Target, the bacterial RNA-binding protein Hfq: MSRMGINIQETFLNLCRREQTRCIVYLVNGVQLRGVITGFDNFTILLEDENRQQIVYKHAVTTVQPMRRLPDVFTSDEEGAAPRSAEPLETALERE

Starting antibody Fv: VH: EVQLVESGGGLVQPKGSLKLSCAASGFTSSLFWKNWVRQAPGKGLEWVARIDNALDNYVTYYADSVKDRFTISRDDSQSMLYLQMNNLKTEDTAMYYCVRNYFIYWGQGTSVTVSS VL: DIQMTQSPASLSASVGETVTITCRASGNIKSYLAWFQQKQGKSPQLLVYNSNILEDGVPSRFSGSGSGTQYSLKINSLQPEDFGSYYCQHDYGIPYTFGGGTKLEIK

In silico complex, binder last:
């Protein structure tokens, strides 16, 4: 339906899932859940922390805080592509 | 408890082949991307390869030093990661580690020696 | 590819001393820098990620700093369990390259 626009929530959660960085998920009741986001859909986030899996319902979430800096993909549509090249951008552009 | 256990290392002649395995347990292995990292005797660490999960279409990535000779693969039904190593060189002699996502969980390693 | 130059290659120090290990990247890695400890005969263990964030369970005497191309790991008040090898690594992009390592030995 809204695939022509940027869905910030979906894009951000997909970055977290793809990077598999550890996150802190803050709930409306003040509880903090830690883990790796391994999947999500419209209503839920799948969170895995060491020996525990759990579903977190999005309506109970206030904040998702990745513990690593995420790549900025809001200026690029390379979702699903290979991870960033390690070469500096200036050098990569000069090779086109 | 997250566990990664490598096996399949050994002594092999140059230009030979060897297949390494990594058994994963203690986490939902099929949902995580994984790596191989190696360490030559008395030397530093070198990232070798990565494979994504099914949601990211099992895309593979290789260091230039092993590209076209090594193939990373996985069997999610058995929670296994593999490294097929072909056309081996003495420079491939190393301890090979199975590593989950951003390098927090490492196996104990399996030793590969490429020597005549 | 971005290369990591780590120094010193070896370092001798006494328990209770403070040491600093440095890493220089050949290009800007935007703080996508990790530090690992490896004890003899063991696998590496993550100490610091994102240049300055301690992994859970790592003592606060460890600290990372830096940005751009220059990064440091500082170990305050060395303990006997801190001796071993240390590696930096960037995870800015593939390939994920490591520094050459620093062997920290007891004096």
């Amino acid at each position: 339906m809204s695939r022509m626009g940027i869905n910030i929530q979906e894009t951000f959660l997909n970055l977290c899932r793809r990077e598999q960085t550890r996150c802190i998920v803050y709930l409306v009741n003040g509880v903090q859940l830690r883990g790796v986001i391994t999947g999500f859909d419209n209503f839920t986030i799948l969170l895995e922390d060491e020996n525990r899996q759990q579903i977190v319902y999005k309506h109970a979430v206030t904040t998702v805080q990745p513990m690593r800096r995420l790549p900025d993909v809001f200026t690029s549509d390379e979702e699903g592509a290979a991870p960033r090249s390690a070469e500096p951008l200036e050098t990569a552009l000069e090779r086109e | 408890e997250v566990q990664l256990v490598e096996s399949g290392g050994g002594l092999v002649q140059p230009k030979g082949s060897l297949k390494l395995s990594c058994a994963a347990s203690g986490f939902t292995s099929s949902l995580f991307w994984k790596n191989w990292v190696r360490q030559a005797p008395g030397k530093g660490l070198e990232w070798v390869a990565r494979i994504d999960n099914a949601l990211d279409n099992y895309v593979t990535y290789y260091a230039d030093s092993v590209k076209d000779r090594f193939t990373i693969s996985r069997d999610d039904s058995q929670s296994m990661l593999y490294l097929q190593m072909n056309n081996l060189k003495t420079e491939d002699t190393a301890m090979y580690y199975c590593v989950r996502n951003y390098f927090i969980y490492w196996g104990q390693g399996t030793s590969v020696t490429v020597s005549s | 590819d971005i290369q990591m130059t780590q120094s010193p290659a070896s370092l001798s120090a006494s328990v209770g001393e403070t040491v600093t290990i440095t890493c220089r990247a050949s290009g800007n890695i935007k703080s996508y820098l990790a530090w690992f400890q490896q004890k003899q005969g063991k696998s590496p263990q993550l100490l610091v990620y994102n240049s300055n964030i301690l992994e859970d369970g790592v003592p606060s005497r460890f600290s990372g700093s830096g940005s751009g191309t220059q990064y440091s790991l500082k170990i305050n008040s060395l303990q006997p369990e801190d001796f071993g090898s240390y590696y930096c690594q960037h995870d800015y992009g593939i390939p994920y390259t490591f520094g050459g390592g620093t062997k920290l030995e007891i004096k």

The heavy chain meets Hfq's helical R17–E19, the Q20 loop after it, and strand residues V36, T38 and E48. The light chain lies against Hfq's R22, R68 and a loop around R84. Numbering is sequential along each chain.

All structures and effects here are computed from models of the interface, not measured. Each mutant is compared with the template, the best design so far, which stays in place unless a mutant improves on it.

## Heavy-chain F27N and W33Q

The binder with F27N and W33Q is a far weaker predicted hit than the template. In CDR-H1, F27 only grazes Hfq's E48, while W33 hydrogen-bonds to the R18 backbone and lies against Q20. The mutant has no reliable pose, and either lost ring could be responsible.

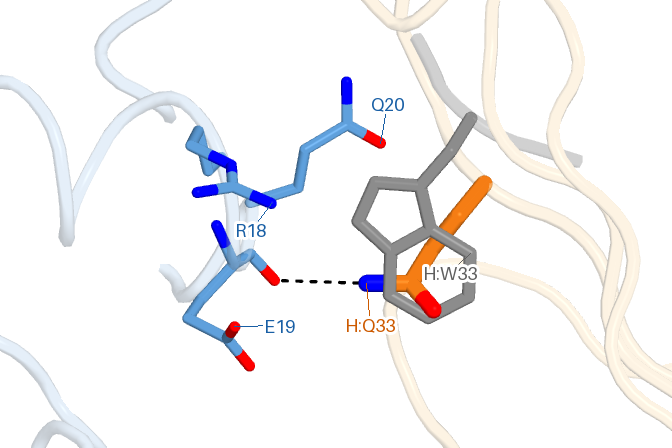
Heavy-chain W33Q near Hfq's R18, E19 and Q20, with the old side chain gray, the new one orange and target residues blue. Here and below, any dashes link polar atoms that lie close in one sampled model; the description keeps to bonds found in a majority of the models.

## Heavy-chain F32L

Modelled with the target, F32L is seemingly a much weaker binder. This CDR-H1 phenylalanine nestles among Hfq's Q20, V36, T38 and E48. Leucine gives no dependable placement, perhaps because it lacks the ring's broad, flat face.

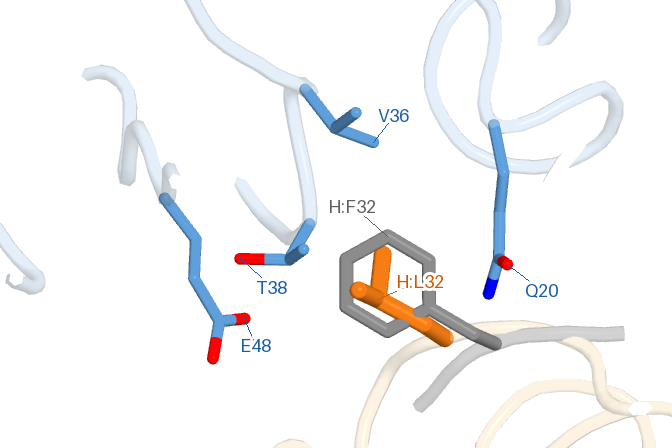
Heavy-chain F32L with Hfq's Q20, V36, T38 and E48.

## Heavy-chain F32I

With F32I, predicted engagement with the target fades sharply. Isoleucine, like leucine, leaves the pose uncertain, suggesting that hydrophobicity alone is not enough for the patch around Hfq's V36 and T38.

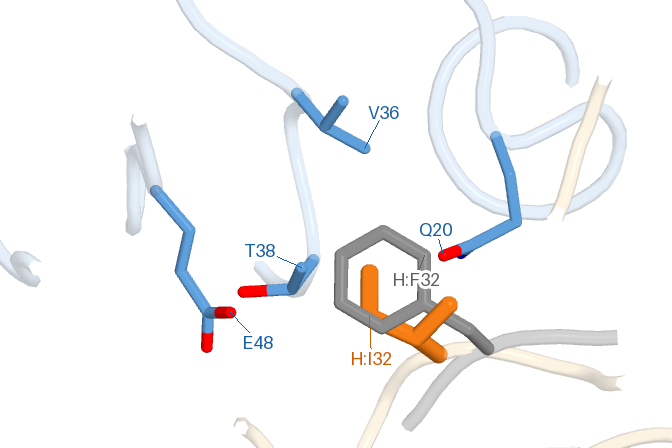
Heavy-chain F32I with Hfq's Q20, V36, T38 and E48.

## Heavy-chain G26R

In this model, G26R appears to leave the antibody far worse at binding. G26 in CDR-H1 just brushes Hfq's E50 and N51. Arginine could in principle pair with E50, yet no convincing complex forms. The loop may need glycine's small size or backbone freedom.

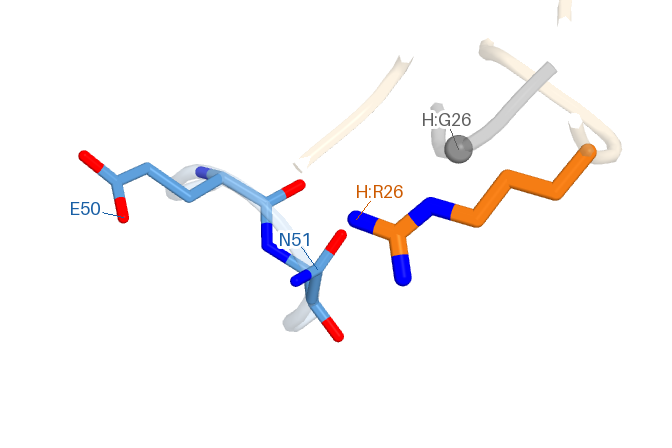
Heavy-chain G26R, laid onto the template's pose, near Hfq's E50 and N51.

## Heavy-chain G26L and Y105N

G26L with Y105N gives a far weaker predicted hit. Both G26 and Y105, in CDR-H3, make only glancing contact near Hfq's E50, and the mutant's placement is unclear. This fits a need for glycine, though Y105N may contribute.

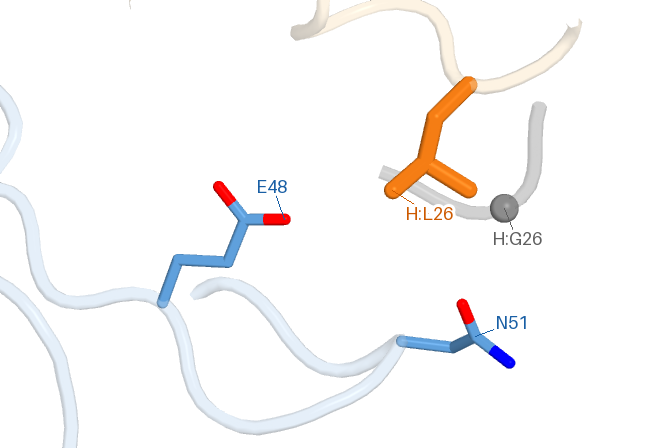
Heavy-chain G26L near Hfq's E48 and N51.

## Light-chain I53V

The modelled I53V mutant is seemingly no different as a binder, and is not kept. I53 in CDR-L2 skims Hfq's M67, while the shorter valine makes no lasting contact. The pose shifts, parting heavy-chain Y61 from Hfq's A82, light-chain I2 from A86 and light-chain Y92's backbone hydrogen bond from R84, apparently at little net cost.

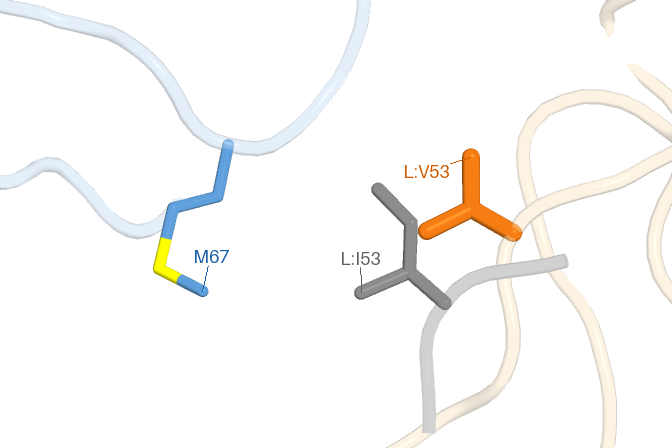
Light-chain I53V beside Hfq's M67.

## Heavy-chain F27H

Engagement is predicted to fall steeply with F27H, and the pose becomes uncertain. F27's faint contact with Hfq's E48 does not explain this. Both polar replacements tried may disturb the packing that shapes CDR-H1.

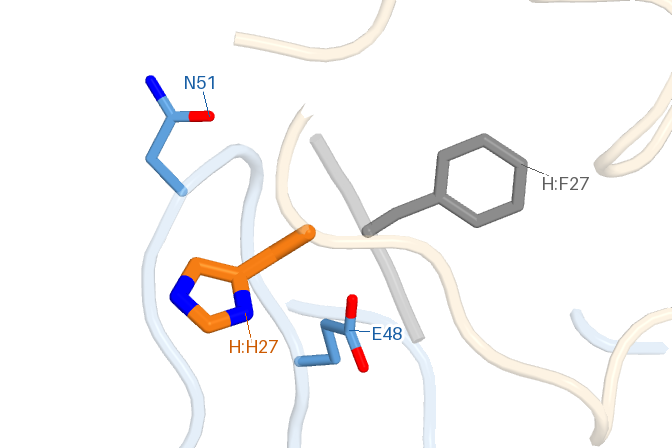
Heavy-chain F27H, laid onto the template's pose, near Hfq's E48 and N51.

## Heavy-chain N101H and light-chain D91N

In the model, N101H and D91N together appear to make binding far worse. N101 in CDR-H3 rests on Hfq's Q20 and hydrogen-bonds to its backbone, and D91 in CDR-L3 forms a salt bridge with Hfq's R68. No reliable pose remains, which could reflect crowding by histidine, the lost charge, or both.

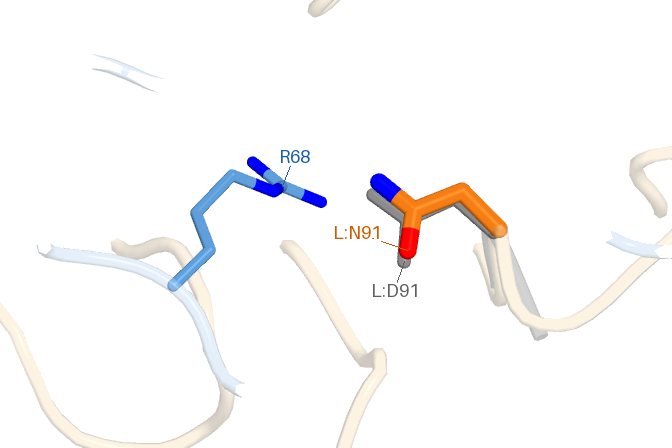
Light-chain D91N beside Hfq's R68.

## Heavy-chain T28Q and Y105K

The binder with T28Q and Y105K is a weaker predicted hit. T28 in CDR-H1 hydrogen-bonds to Hfq's E48 and Q53, whereas Y105 hardly reaches E50. The longer glutamine may not reproduce threonine's geometry, but the pose is uncertain and the mutations' effects cannot be separated.

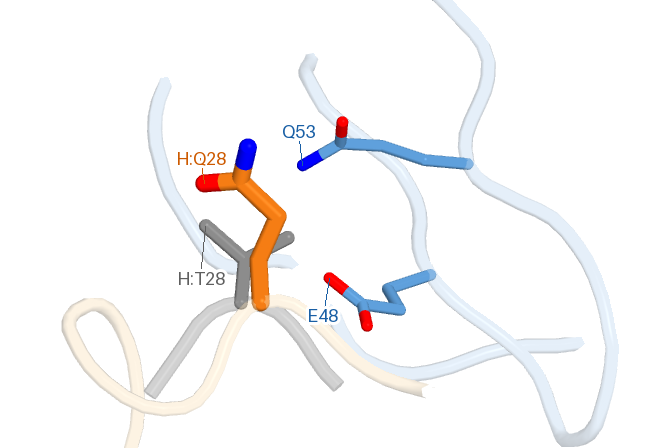
Heavy-chain T28Q with Hfq's E48 and Q53.

## Heavy-chain N101S

Modelled in the complex, N101S is seemingly a stronger binder, and becomes the template. Asparagine presses against Hfq's Q20 and bonds to its backbone, while serine simply hydrogen-bonds to Q20. A smaller polar group probably fits more easily here.

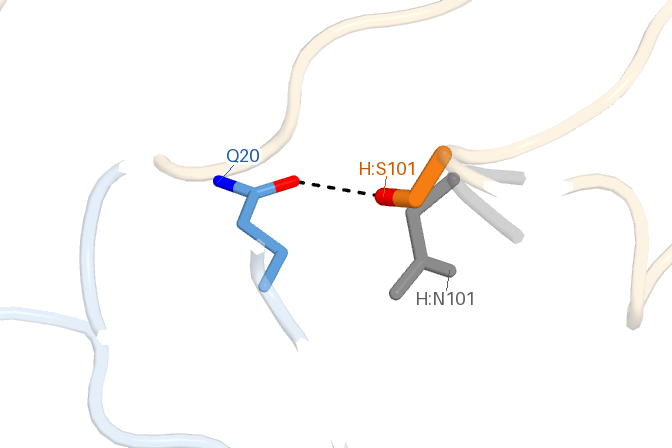
Heavy-chain N101S beside Hfq's Q20.

## Heavy-chain W33I and S101G

With W33I and S101G, predicted engagement drops away markedly. Isoleucine lacks the indole that bonds to Hfq's R18 backbone and covers Q20, and glycine lacks serine's hydroxyl for Q20. Either loss could account for the unsettled pose.

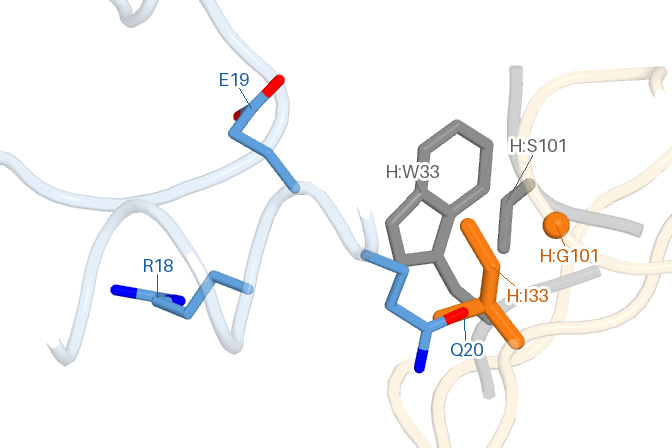
Heavy-chain W33I and S101G with Hfq's R18, E19 and Q20.

## Heavy-chain D56W

In this model, D56W appears to leave a far poorer binder. D56 in CDR-H2 forms salt bridges with Hfq's R17 and R18. Tryptophan yields no trustworthy pose, plausibly because it puts neutral bulk where these arginines had a counter-charge.

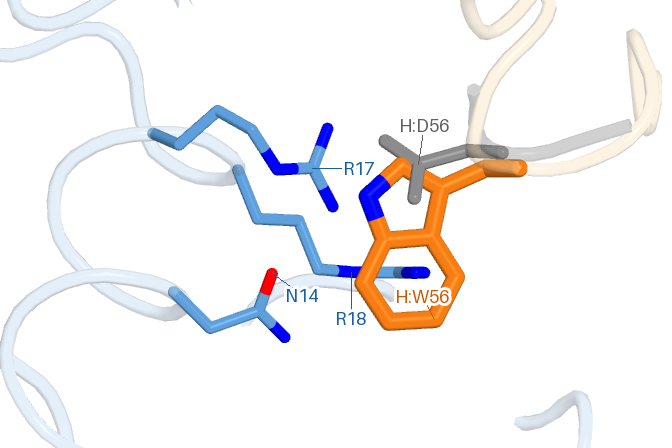
Heavy-chain D56W, laid onto the template's pose, near Hfq's N14, R17 and R18.

## Heavy-chain Y102L

Y102L gives a stronger predicted hit and is carried forward. The CDR-H3 tyrosine hydrogen-bonds to Hfq's E19 and R84 and leans on them and on R68. Leucine gives up those bonds and sits against Hfq's T21 and R68. A compact nonpolar fit seems worth more here than polar contacts that must compete with water.

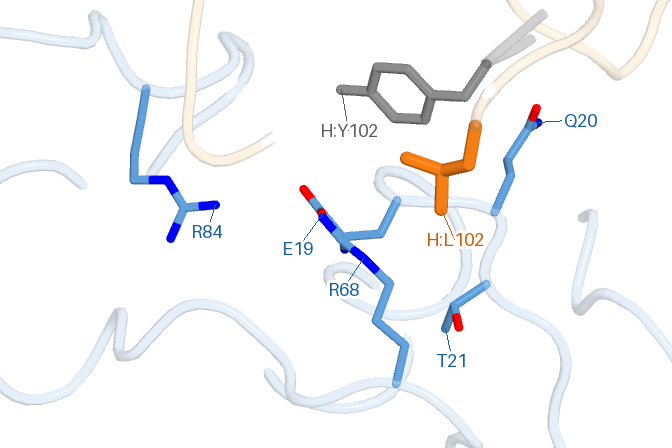
Heavy-chain Y102L among Hfq's E19, Q20, T21, R68 and R84.

## Heavy-chain D56S and light-chain E55K

The modelled mutant with D56S and E55K is seemingly a much weaker binder. Serine removes the charge facing Hfq's R17 and R18, and lysine in CDR-L2 reverses the one paired with Hfq's R22. Both could contribute to the lack of a clear pose.

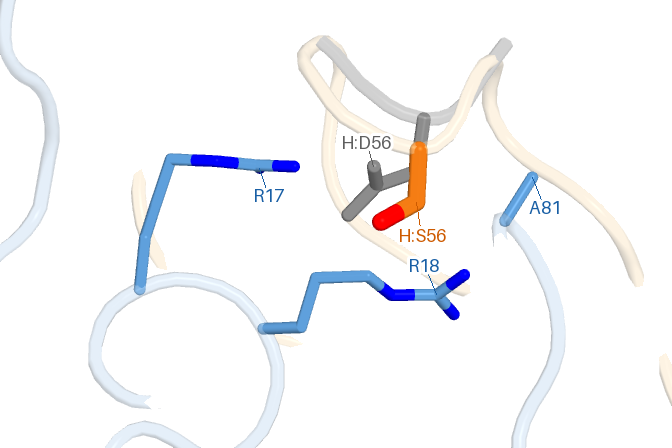
Heavy-chain D56S, laid onto the template's pose, near Hfq's R17, R18 and A81.

## Heavy-chain D56I and light-chain N50D

Predicted engagement fades severely with D56I and N50D. N50 in CDR-L2 lies against Hfq's R68, where an acid might seem welcome, but isoleucine cannot form D56's salt bridges to R17 and R18. The pose is again uncertain, and N50D's own effect is unknown.

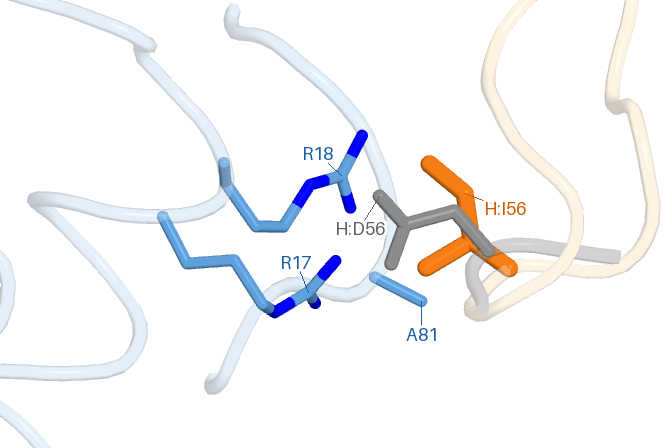
Heavy-chain D56I, laid onto the template's pose, near Hfq's R17, R18 and A81.

## Heavy-chain N53T and light-chain Y32D

In this model, N53T and Y32D appear to improve binding, and both join the template. CDR-H2 position 53 only grazes Hfq's R17 and Q20 with either residue. In CDR-L1, Y32 lies against Hfq's R68, R69 and R84 and bonds to the R69 and L70 backbone, whereas aspartate forms a salt bridge with R84. Light-chain Y49 also gains contact with Hfq's R22, and light-chain N50 a hydrogen bond to the M67 backbone. Charge pairing is a plausible cause, but neither mutation is tested alone.

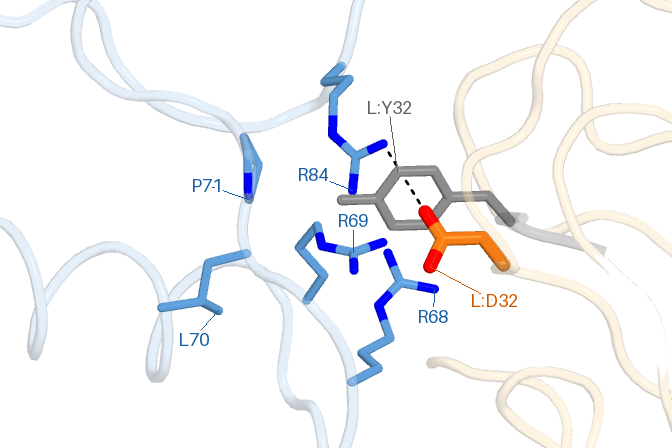
Light-chain Y32D with Hfq's R68, R69, L70, P71 and R84.

## Heavy-chain F32I and D56W

The binder with F32I and D56W is a far weaker predicted hit, with no reliable pose. It loses both the ring against Hfq's V36 and T38 and the acid facing R17 and R18, echoing each single mutant.

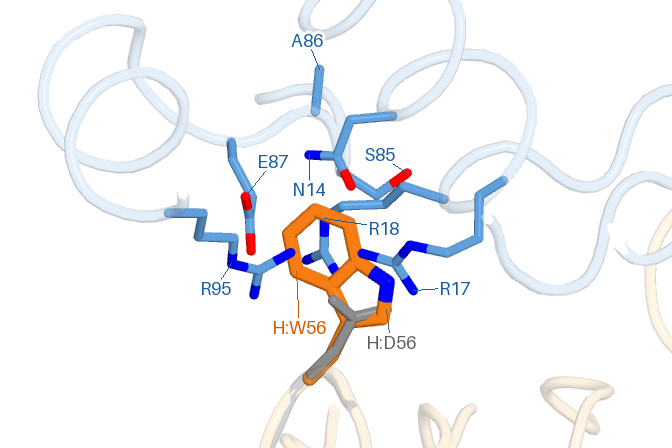
Heavy-chain D56W, laid onto the template's pose, near Hfq's N14, R17, R18 and S85–E87.

## The resulting design

The best design combines heavy-chain N53T, N101S and Y102L with light-chain Y32D. It has a confidently modelled interface and is predicted to bind far better than the starting Fv.

Final sequence: VH: EVQLVESGGGLVQPKGSLKLSCAASGFTSSLFWKNWVRQAPGKGLEWVARIDTALDNYVTYYADSVKDRFTISRDDSQSMLYLQMNNLKTEDTAMYYCVRSLFIYWGQGTSVTVSS VL: DIQMTQSPASLSASVGETVTITCRASGNIKSDLAWFQQKQGKSPQLLVYNSNILEDGVPSRFSGSGSGTQYSLKINSLQPEDFGSYYCQHDYGIPYTFGGGTKLEIK

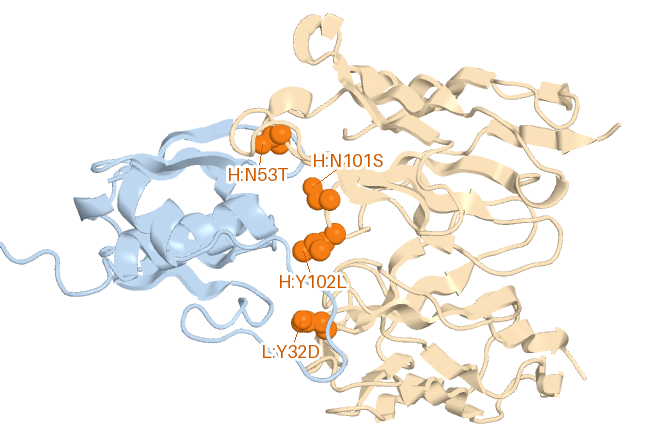
The final complex, with Hfq pale blue, the Fv pale orange and side chains that differ from the start as orange spheres.

## What Hfq wants from a binder

The predictions favor acids opposite Hfq's arginines: heavy-chain D56 for R17 and R18, and light-chain E55 for R22, D91 for R68 and D32 for R84. Only D56 is tested by a single mutation.

Around Hfq's Q20, they favor an aromatic ring at heavy-chain 32, reaching V36 and T38, and a small hydrogen-bonding serine at heavy-chain 101. Leucine at heavy-chain 102 suits Hfq's T21 and R68 better than tyrosine. Heavy-chain W33, by Hfq's R18 and Q20, and T28, by E48, also look worth keeping, though both are changed only alongside other mutations.

The models argue against neutralizing or reversing the interface acids and against aliphatic replacements for heavy-chain F32. They also disfavor bulk at heavy-chain G26 and polar residues at heavy-chain F27, even though both scarcely contact the target.